The target is a BFN domain-containing protein from Symbiobacterium: MVSVDLMSVAMIEETATVILVLRAATLKRLLVMEVGLLEGRAITLEVEGIRTPRPLTHELTLRVMEALGATITRVVICDYRDRTFFASLELRTADGRELTIDARPSDALALALRLKVPIMAEEKVLDEAGLDEHELSERQARFQVPESDDEGEPVLH

The starting binder is a nanobody (VHH): EVQLVESGGGVVQPGGSLRLSCAASGFTGLILNTYWYRQAAGIERELIASINLLGNTKYVDSVKGRFTISRDNSENTMYLQMNSLRAEDTGLYYCTALILILRRGRPSIKKYWGQGTLVTVSS

In silico complex, binder last:
Amino acid sequence: MVSVDLMSVAMIEETATVILVLRAATLKRLLVMEVGLLEGRAITLEVEGIRTPRPLTHELTLRVMEALGATITRVVICDYRDRTFFASLELRTADGRELTIDARPSDALALALRLKVPIMAEEKVLDEAGLDEHELSERQARFQVPESDDEGEPVLH
Amino acid sequence: EVQLVESGGGVVQPGGSLRLSCAASGFTGLILNTYWYRQAAGIERELIASINLLGNTKYVDSVKGRFTISRDNSENTMYLQMNSLRAEDTGLYYCTALILILRRGRPSIKKYWGQGTLVTVSS
């Protein structure tokens, strides 16, 4: 199991989807996930630093956990099957028990970003669904005119 | 410089077929999602088909069963197979792509448009 970081988020209004790019730096691999717009909203709000006047679902979830003395210690992108990613929350209860809770990757990421806890991925997920950064760079360099120093379009974050 | 170049447009009779291509070049990175739009005279451009990196496709109802979007990641090319063409399919067809740019270790996602290729369906 390896650490990953959320590197880029793009909202695609035409298809009502959010694209997420996570990076496992130690393996030089990327995970690309596509989630629905409503599903990805909590991630985009946190990335953009947007606060709402009333607590939304993820903020309420964290407040309930705090009131019960429970903490999320990390989140894990734990499986990939039938083109679907799966995630889990790793928790410690007030009495020191360790629990694992199934979660959508979108919700797990939204909570992890708010809490600033580690985001992990199982190596089998990176093996099955990961994209090799070196292979991508090498392939493109063989068939492309050398890149100029010009900046492209603004990054969607 | 990133370029998307469409080809394969032309004149065809109703019921005929055309295959559009869209070739992407000028970047280091990966094409994530790709789309076909069409624009008939006097009408706003409409999204008609999409395919993501995993191969999942979506179509508007008016083209379902007649059009097939596909992609060849090794060639950075996507295709639109258009069968059972109708007069109302006449228009300018554009490809677009979301591209993950791997530049100096800073990945970013940017959207690009092609110039379009004309499809005319007439008897």
């Amino acid at each position: 199991m390896v650490s990953v970081d959320l590197m880029s988020v793009a909202m695609i209004e035409e298809t009502a989807t959010v694209i997420l790019v996570l990076r496992a730096a130690t393996l030089k691999r990327l995970l690309v996930m596509e989630v629905g717009l409503l599903e990805g909203r909590a991630i985009t709000l946190e990335v953009e630093g947007i606060r709402t006047p009333r607590p939304l679902t993820h903020e309420l979830t964290l407040r309930v956990m705090e009131a019960l003395g429970a903490t999320i210690t990390r989140v894990v992108i734990c499986d990939y099957r039938d083109r679907t990613f799966f995630a889990s929350l790793e928790l410690r209860t007030a009495d020191g028990r360790e629990l694992t809770i199934d979660a959508r990757p979108s919700d797990a990421l939204a909570l992890a970003l708010r809490l600033k806890v580690p985001i992990m991925a199982e190596e089998k997920v990176l093996d099955e669904a990961g994209l090799d950064e070196h292979e991508l760079s090498e392939r493109q360099a063989r068939f492309q005119v050398p890149e100029s120093d010009d900046e492209g379009e603004p990054v969607l974050h | 410089e990133v370029q998307l170049v469409e080809s394969g447009g032309g004149v065809v009779q109703p019921g005929g077929s055309l295959r559009l291509s869209c070739a992407a070049s000028g970047f280091t990175g990966l094409i994530l999602n790709t789309y076909w739009y069409r624009q008939a005279a006097g009408i706003e451009r409409e999204l008609i088909a999409s395919i993501n990196l995993l191969g999942n496709t979506k179509y508007v109802d008016s083209v379902k069963g007649r059009f097939t979007i596909s992609r060849d990641n090794s060639e950075n090319t996507m295709y639109l197979q258009m069968n059972s063409l109708r007069a109302e399919d006449t228009g300018l067809y554009y490809c677009t792509a979301l591209i993950l740019i791997l530049r100096r270790g800073r990945p970013s996602i940017k959207k690009y448009w092609g110039q379009g290729t004309l499809v005319t369906v007439s008897s």

The site spans target strands carrying Met7, Ile12, Val21 and Val32, neighbouring helical residues such as Glu14 and Leu136, the loop at Arg83, and an acidic C-terminal stretch. All three binder CDRs and some framework residues make contact. Numbering is sequential along each chain and follows no antibody scheme. Every structure here, and every gain, loss or tie, is computed rather than measured.

Each variant is built on the best design so far, called the reference, and compared with it.

## Variant 1: G55Q and I109Y

With G55Q in CDR2 and I109Y in CDR3, the nanobody is expected to be a weaker binder than the start. Binder Gly55 originally grazes target Arg83, and Ile109 rests on target Ser8 and Ala10. The variant has no reliable pose, so its contacts cannot be compared. Crowding is plausible, since both substitutions add bulk, but neither can be singled out.

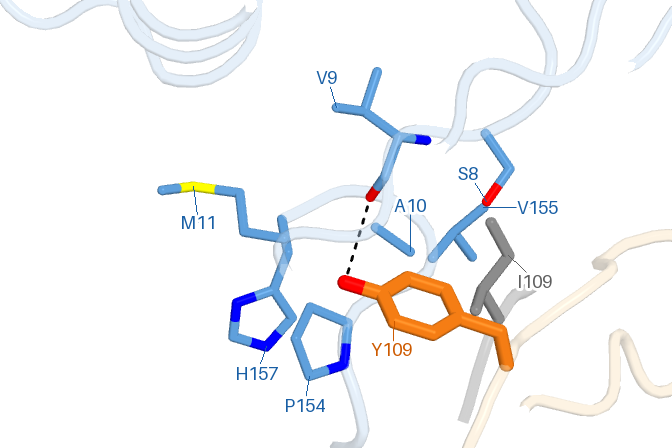
I109Y near target Ser8 and Ala10, with the old side chain gray, the new one orange and target residues blue. Each close-up shows one of several predicted models, with close polar atoms joined by dashes; some don't hold up in repeat predictions, and the text doesn't count them.

## Variant 2: L54I and L100I

The pair L54I and L100I scores about level with the reference and is not kept. Binder Ile54 retains the backbone hydrogen bond to target Arg83 and adds packing there, while Ile100 meets target Val21 as leucine does. The pose shifts, giving binder Leu102 contacts with target Glu133 and Ser137 but costing others at target Val32 and Gln140. These changes may cancel.

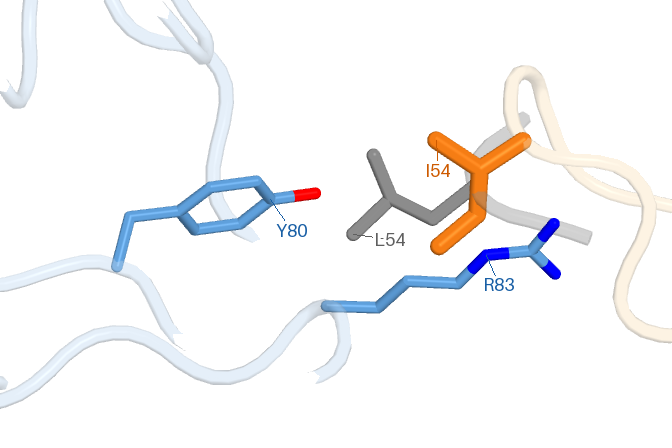
L54I beside target Tyr80 and Arg83.

## Variant 3: Y35K and I101R

Combining Y35K with I101R gives a variant that scores below the reference. Binder Tyr35 lies against target Thr15, whereas Ile101 has no consistent partner. Two positive charges might seem suited to an acidic target, but the variant cannot be placed with confidence, so contacts do not explain the drop.

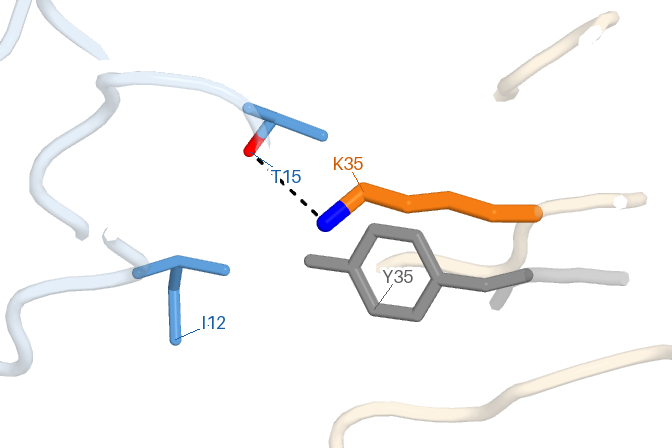
Y35K with target Ile12 and Thr15.

## Variant 4: T28R and I109W

T28R and I109W together are expected to make a weaker binder. In the reference, binder Thr28 touches target Ser137 and Gln140, and Ile109 sits over target Ser8 and Ala10. Again no dependable pose emerges. Both variants with an aromatic residue at 109 fare poorly, which suggests limited room, although each carries a second substitution.

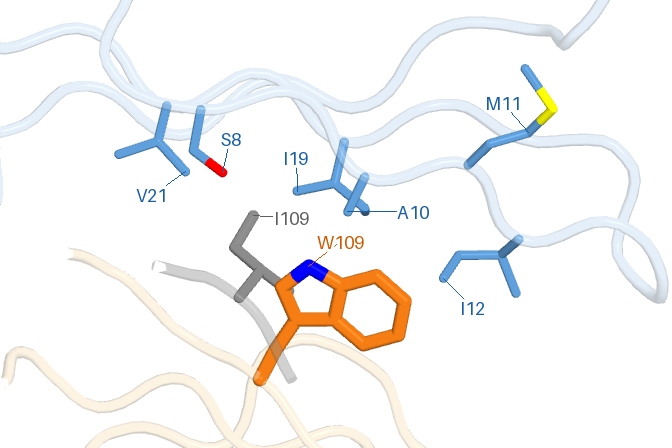
I109W among target Ser8, Ala10, Ile19 and Val21.

## Variant 5: L54H and P107V

The variant carrying L54H and P107V scores far above the start and becomes the reference. Binder Leu54 offers a backbone hydrogen bond to target Arg83. His54 instead hydrogen-bonds to target Tyr80 and the Val32 backbone, and nestles against Tyr80 and Phe85. Its compact ring is both flat and polar, which seems well suited to this spot.

In CDR3, Pro107 touches only target Met7, while Val107 also reaches Ser8 and Val21 on the strands. The pose shifts, and binder Leu102 gains target Glu133 while some contacts with target Val32 and Gln140 go. Both substitutions enrich their own contacts, so the credit cannot be divided.

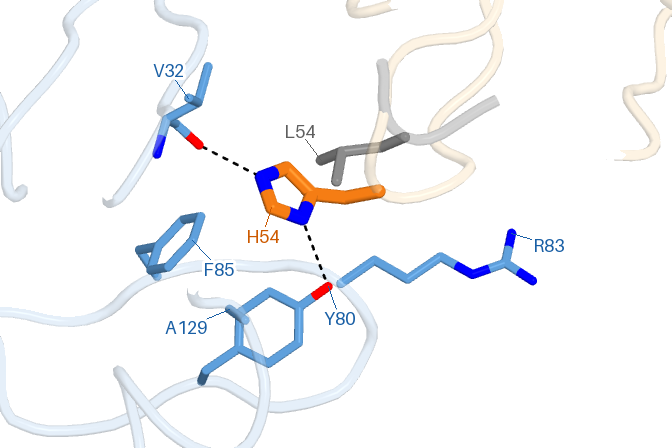
L54H among target Val32, Tyr80, Arg83 and Phe85.

## Variant 6: L30R

On its own, L30R in CDR1 is expected to give a stronger binder, and it is carried forward. Binder Arg30 leans on target Leu131 just as leucine does, and CDR3 loses hydrogen bonds to target Gln140 and Val145, so the contacts do not explain the gain. A long, positively charged side chain may suit the acidic surroundings while preserving the packing, though no new salt bridge appears.

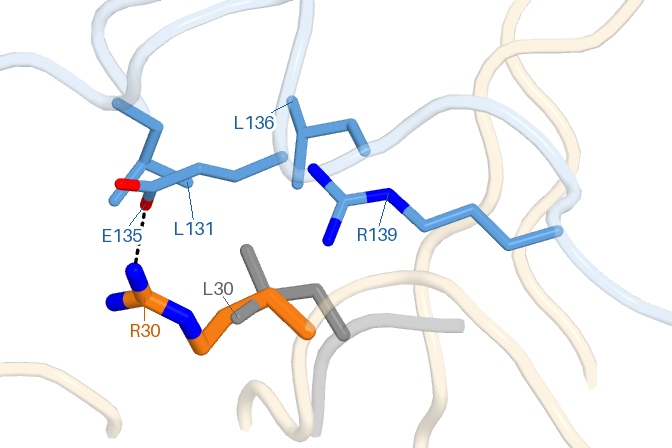
L30R near target Leu131, Glu135 and Leu136.

## Variant 7: R104Y and R106H

Adding R104Y and R106H leaves predicted binding about the same, and the reference stands. Binder Arg104 only brushes target Glu147, whereas Tyr104 lies against target Gln140. Position 106 has no stable contact with either side chain. The shifted pose adds a backbone hydrogen bond between binder Leu102 and target Glu138, without a net benefit.

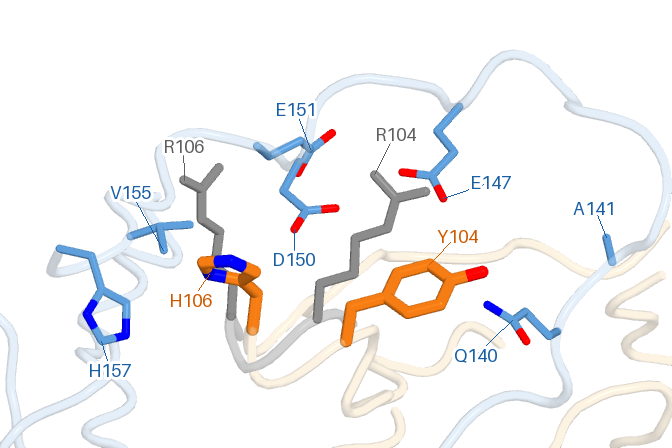
R104Y and R106H with target Gln140, Glu147 and Asp150.

## Variant 8: G29M and N56D

With G29M and N56D, the design scores far below the reference. Binder Met29 presses on target Leu136, which glycine hardly reaches. Asp56 forms a salt bridge with target Arg83, replacing asparagine's packing and its hydrogen bond to the Arg83 backbone.

These look like useful contacts, but the pose moves. Binder His54 gains Arg83 while losing target Phe85 and its bond to the Val32 backbone, and binder Leu53 leaves target Leu131. Disturbing CDR2 probably costs more than the new contacts return.

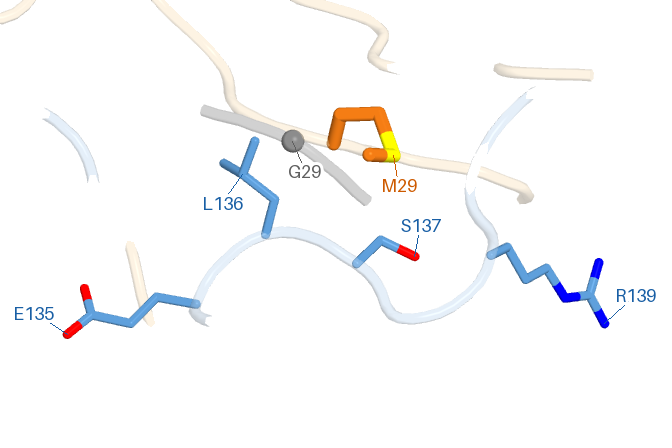
G29M beside target Glu135 and Leu136.

## Variant 9: R30K and I101S

R30K plus I101S is expected to be a stronger binder and becomes the new reference. Binder Lys30 keeps the contact with target Leu131. Ile101 only skims target Leu136 and Glu138, but Ser101 sits against Glu138 and hydrogen-bonds to it. Binder Leu102 also gains a backbone bond to that glutamate, and Arg103 settles against it.

A small hydroxyl side chain plausibly lets CDR3 approach this acidic loop more closely. The contacts point to serine, although its effect is not isolated from that of lysine.

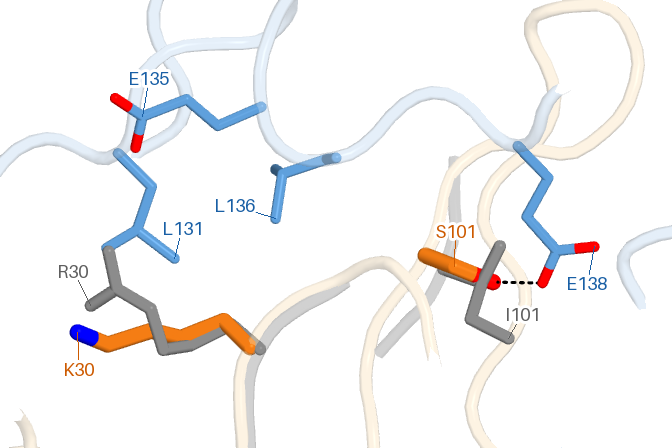
R30K and I101S with target Leu131, Leu136 and Glu138.

## Variant 10: S50L and K110W

The substitutions S50L and K110W score below the reference. Neither original residue has a steady partner, while binder Leu50 reaches target Thr15 and Trp110 lies along target Gly152, Glu153 and Pro154. However, the pose shifts, binder Leu102 loses its backbone bonds to target Leu136 and Glu138, and Arg103 loses its packing against Glu138. The added surface apparently does not pay for loosening CDR3.

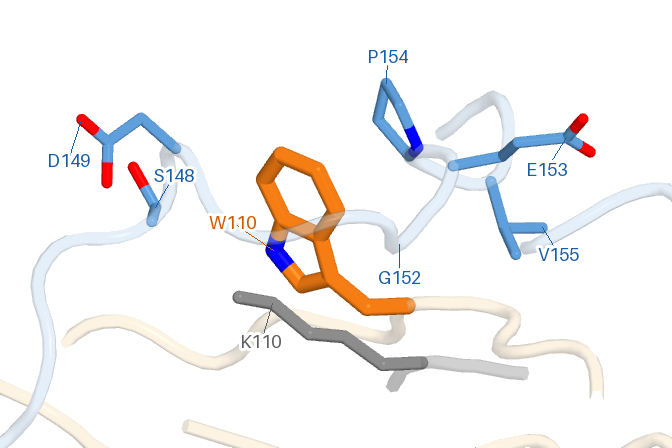
K110W alongside target Gly152, Glu153 and Pro154.

## Variant 11: H54Y and L102H

A weaker binder is expected from H54Y with L102H. Binder Tyr54 keeps much of histidine's network and adds contacts with target Ala129 and Arg83, but lacks the hydrogen bond to Tyr80. Binder His102 stays on target Glu133 and Leu136 while losing target Leu30 and the backbone bond to Glu138. Binder Thr28 also leaves Glu138. A polar ring may replace leucine poorly at 102, though either substitution could be responsible.

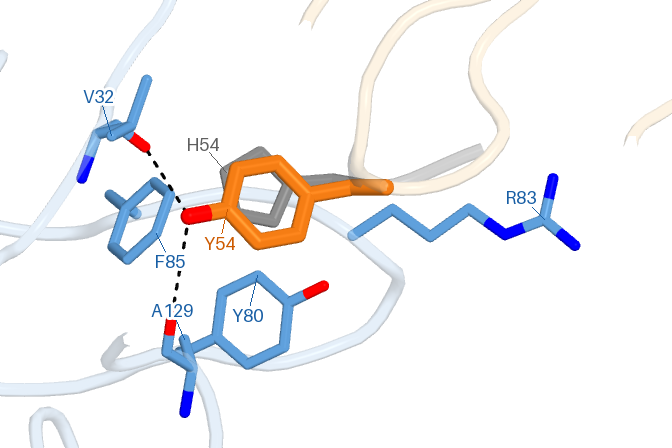
H54Y among target Val32, Tyr80, Phe85 and Ala129.

## Variant 12: R103N and R104Y

R103N paired with R104Y scores on a par with the reference and is not adopted. Binder Arg103 has a salt bridge and packing with target Glu138, which Asn103 only grazes. Position 104 remains marginal, near target Gln140, as either arginine or tyrosine. The salt bridge therefore seems dispensable.

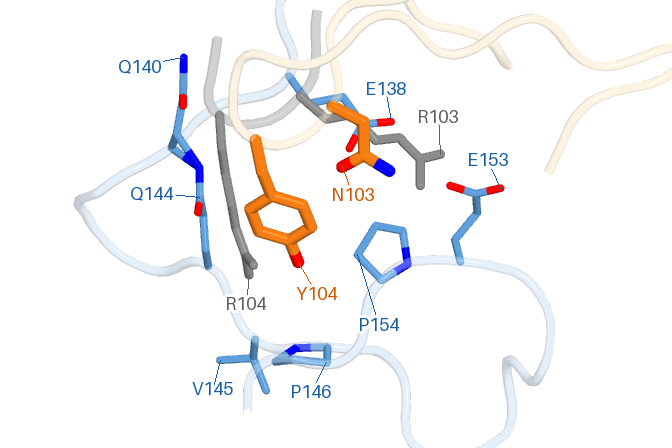
R103N and R104Y near target Glu138, Gln140 and Gln144.

## Variant 13: L98R and R106T

Predicted binding is essentially unchanged by L98R and R106T, so neither is kept. Binder Arg98 preserves leucine's contact with target Ile12 and adds a salt bridge to target Glu14, but binder Tyr37 loses its hydrogen bond to that same glutamate. This looks like one partner replacing another. Position 106 still has no lasting contact.

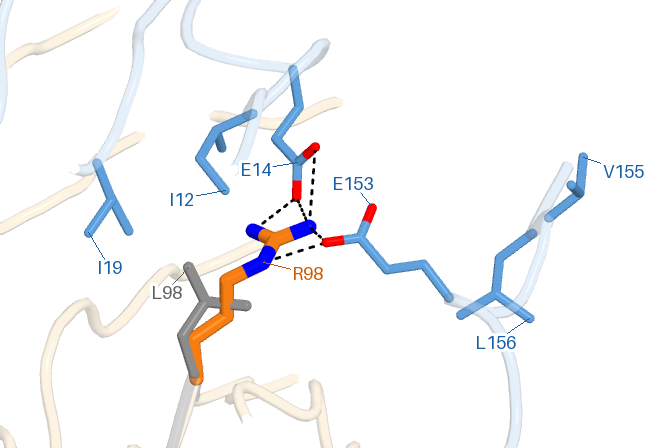
L98R beside target Ile12 and Glu14.

## Variant 14: G29W and L53I

Introducing G29W and L53I puts the score below the reference. Binder Gly29 lightly touches target Glu135 and Leu136, whereas Trp29 meets Gln140 and makes a backbone hydrogen bond to Arg139. Binder Ile53 holds target Leu131 but loses Val32.

In the shifted pose, binder Thr28 leaves target Glu138, Leu32 leaves target Ile19, and Leu102 loses its backbone bond to target Leu136 while gaining one to Gln140. Either bulk at 29 or altered branching at 53 could cause the displacement.

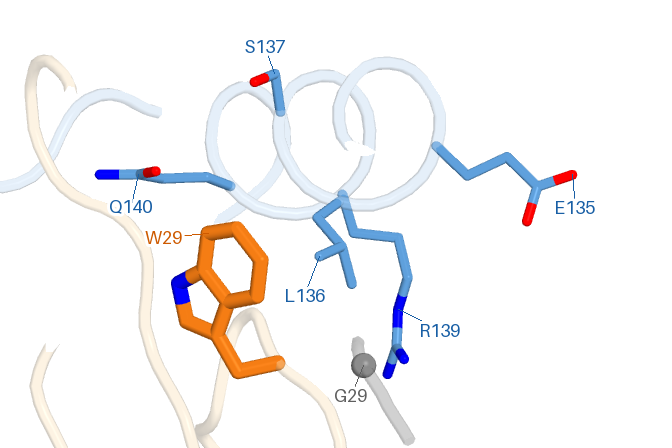
G29W with target Leu136, Arg139 and Gln140.

## Variant 15: Y35H and R103K

Y35H with R103K roughly ties the reference, which stays in place. Binder Tyr35 rests on target Thr15, while the smaller His35 only skirts Thr15 and Ile12. Lys103 remains against target Glu138 without arginine's salt bridge, again suggesting that this charge pair contributes little.

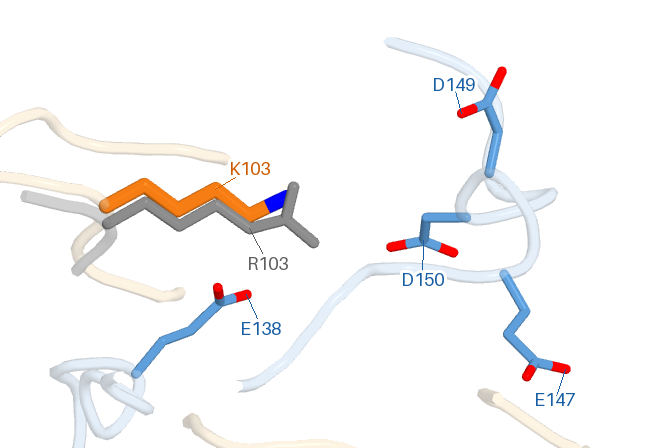
R103K with target Glu138, Glu147 and Asp149.

## Variant 16: I109V and K110T

The design with I109V and K110T is expected to be a weaker binder. Binder Val109 sits more firmly on target Ala10 than isoleucine does, and position 110 has no steady contact before or after. Binder Leu100 gains target Val21, and Thr28 moves from target Glu138 to Arg139. Meanwhile, binder Leu32 loses target Ile19 and Leu102 loses its backbone bond to target Leu136. Those losses may explain the result, as might removing a positive charge near an acidic target.

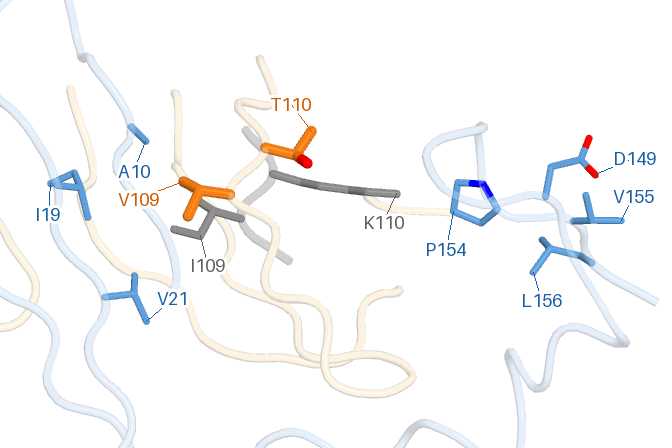
I109V and K110T with target Ala10, Ile19, Val21 and Asp149.

## Variant 17: T28S and R104G

T28S and R104G together score much the same as the reference and are not carried forward. Binder Ser28 keeps threonine's contact with target Glu138, so the methyl group appears unnecessary. Gly104 gives up only arginine's glancing contacts with target Gln140 and Pro146, consistent with the tolerance for tyrosine there.

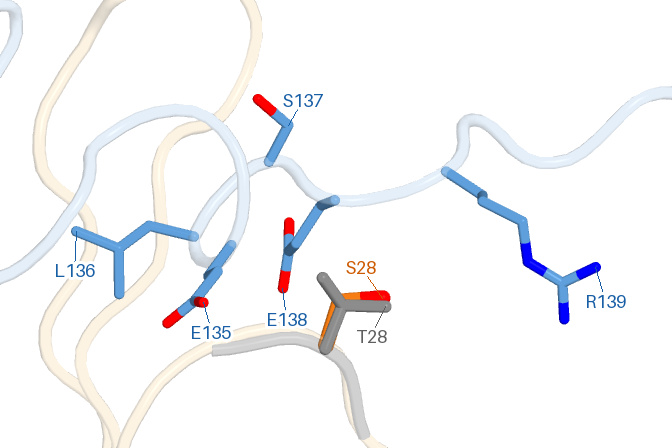
T28S near target Ser137, Glu138 and Arg139.

## Variant 18: K30I and L53I

The combination of K30I and L53I scores below the reference. Binder Ile30 adds target Leu136 to the existing Leu131 contact, while Ile53 again loses target Val32. The pose shifts, with the same losses at binder Thr28, Leu32 and Leu102 as in variant 14. L53I is common to both, but variant 6 also favors a basic residue over an aliphatic one at 30, so both substitutions may contribute.

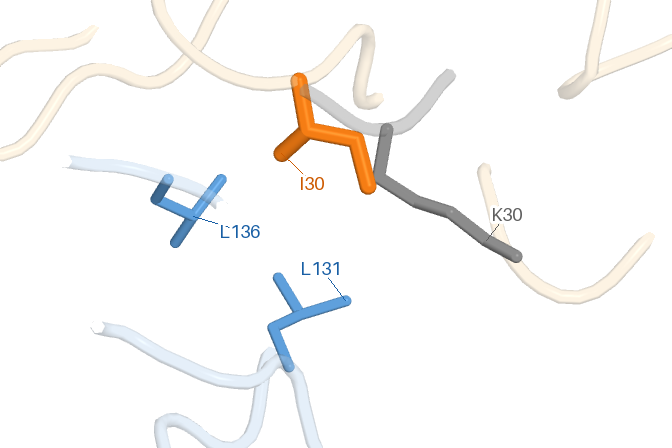
K30I beside target Leu131 and Leu136.

## The best design and what the target wants

Variant 9 is the best overall and is expected to be a far stronger binder than the start. It carries L30K, L54H, I101S and P107V: EVQLVESGGGVVQPGGSLRLSCAASGFTGKILNTYWYRQAAGIERELIASINLHGNTKYVDSVKGRFTISRDNSENTMYLQMNSLRAEDTGLYYCTALILSLRRGRVSIKKYWGQGTLVTVSS

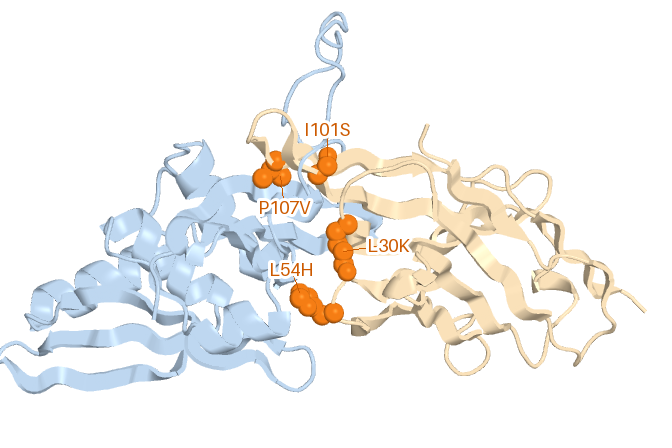
The final complex, with the target pale blue, the binder pale orange and side chains that differ from the start as orange spheres.

The predictions favor a binder that holds both the target's strands and its Leu136 to Glu138 segment. In CDR2, they favor histidine at 54, a compact polar ring that bonds to target Tyr80 and the Val32 backbone, next to a leucine at 53 spanning target Val32 and Leu131. In CDR3, they favor a small hydrogen-bonding residue at 101, leucine at 102 with its backbone paired to target Leu136 and Glu138, and a small hydrophobe such as valine at 107. Most of these preferences are inferred from paired substitutions.

In CDR1, position 30 does best with a long basic side chain, while Leu32 covers target Ile19 and Val32. Binder Asn33 and Asn52 bond to target Glu34, and binder Tyr37 and Lys111 engage target Glu14, though none of these four is varied. Binder positions 103, 104 and 106 tolerate the replacements tried.

The predictions disfavor variants with bulk at 29, isoleucine at 53 or an aromatic ring at 109. Above all, they argue against adding a contact at the expense of the binder's His54 network or Leu102 backbone pairing, since variants that make that trade are consistently expected to bind more weakly.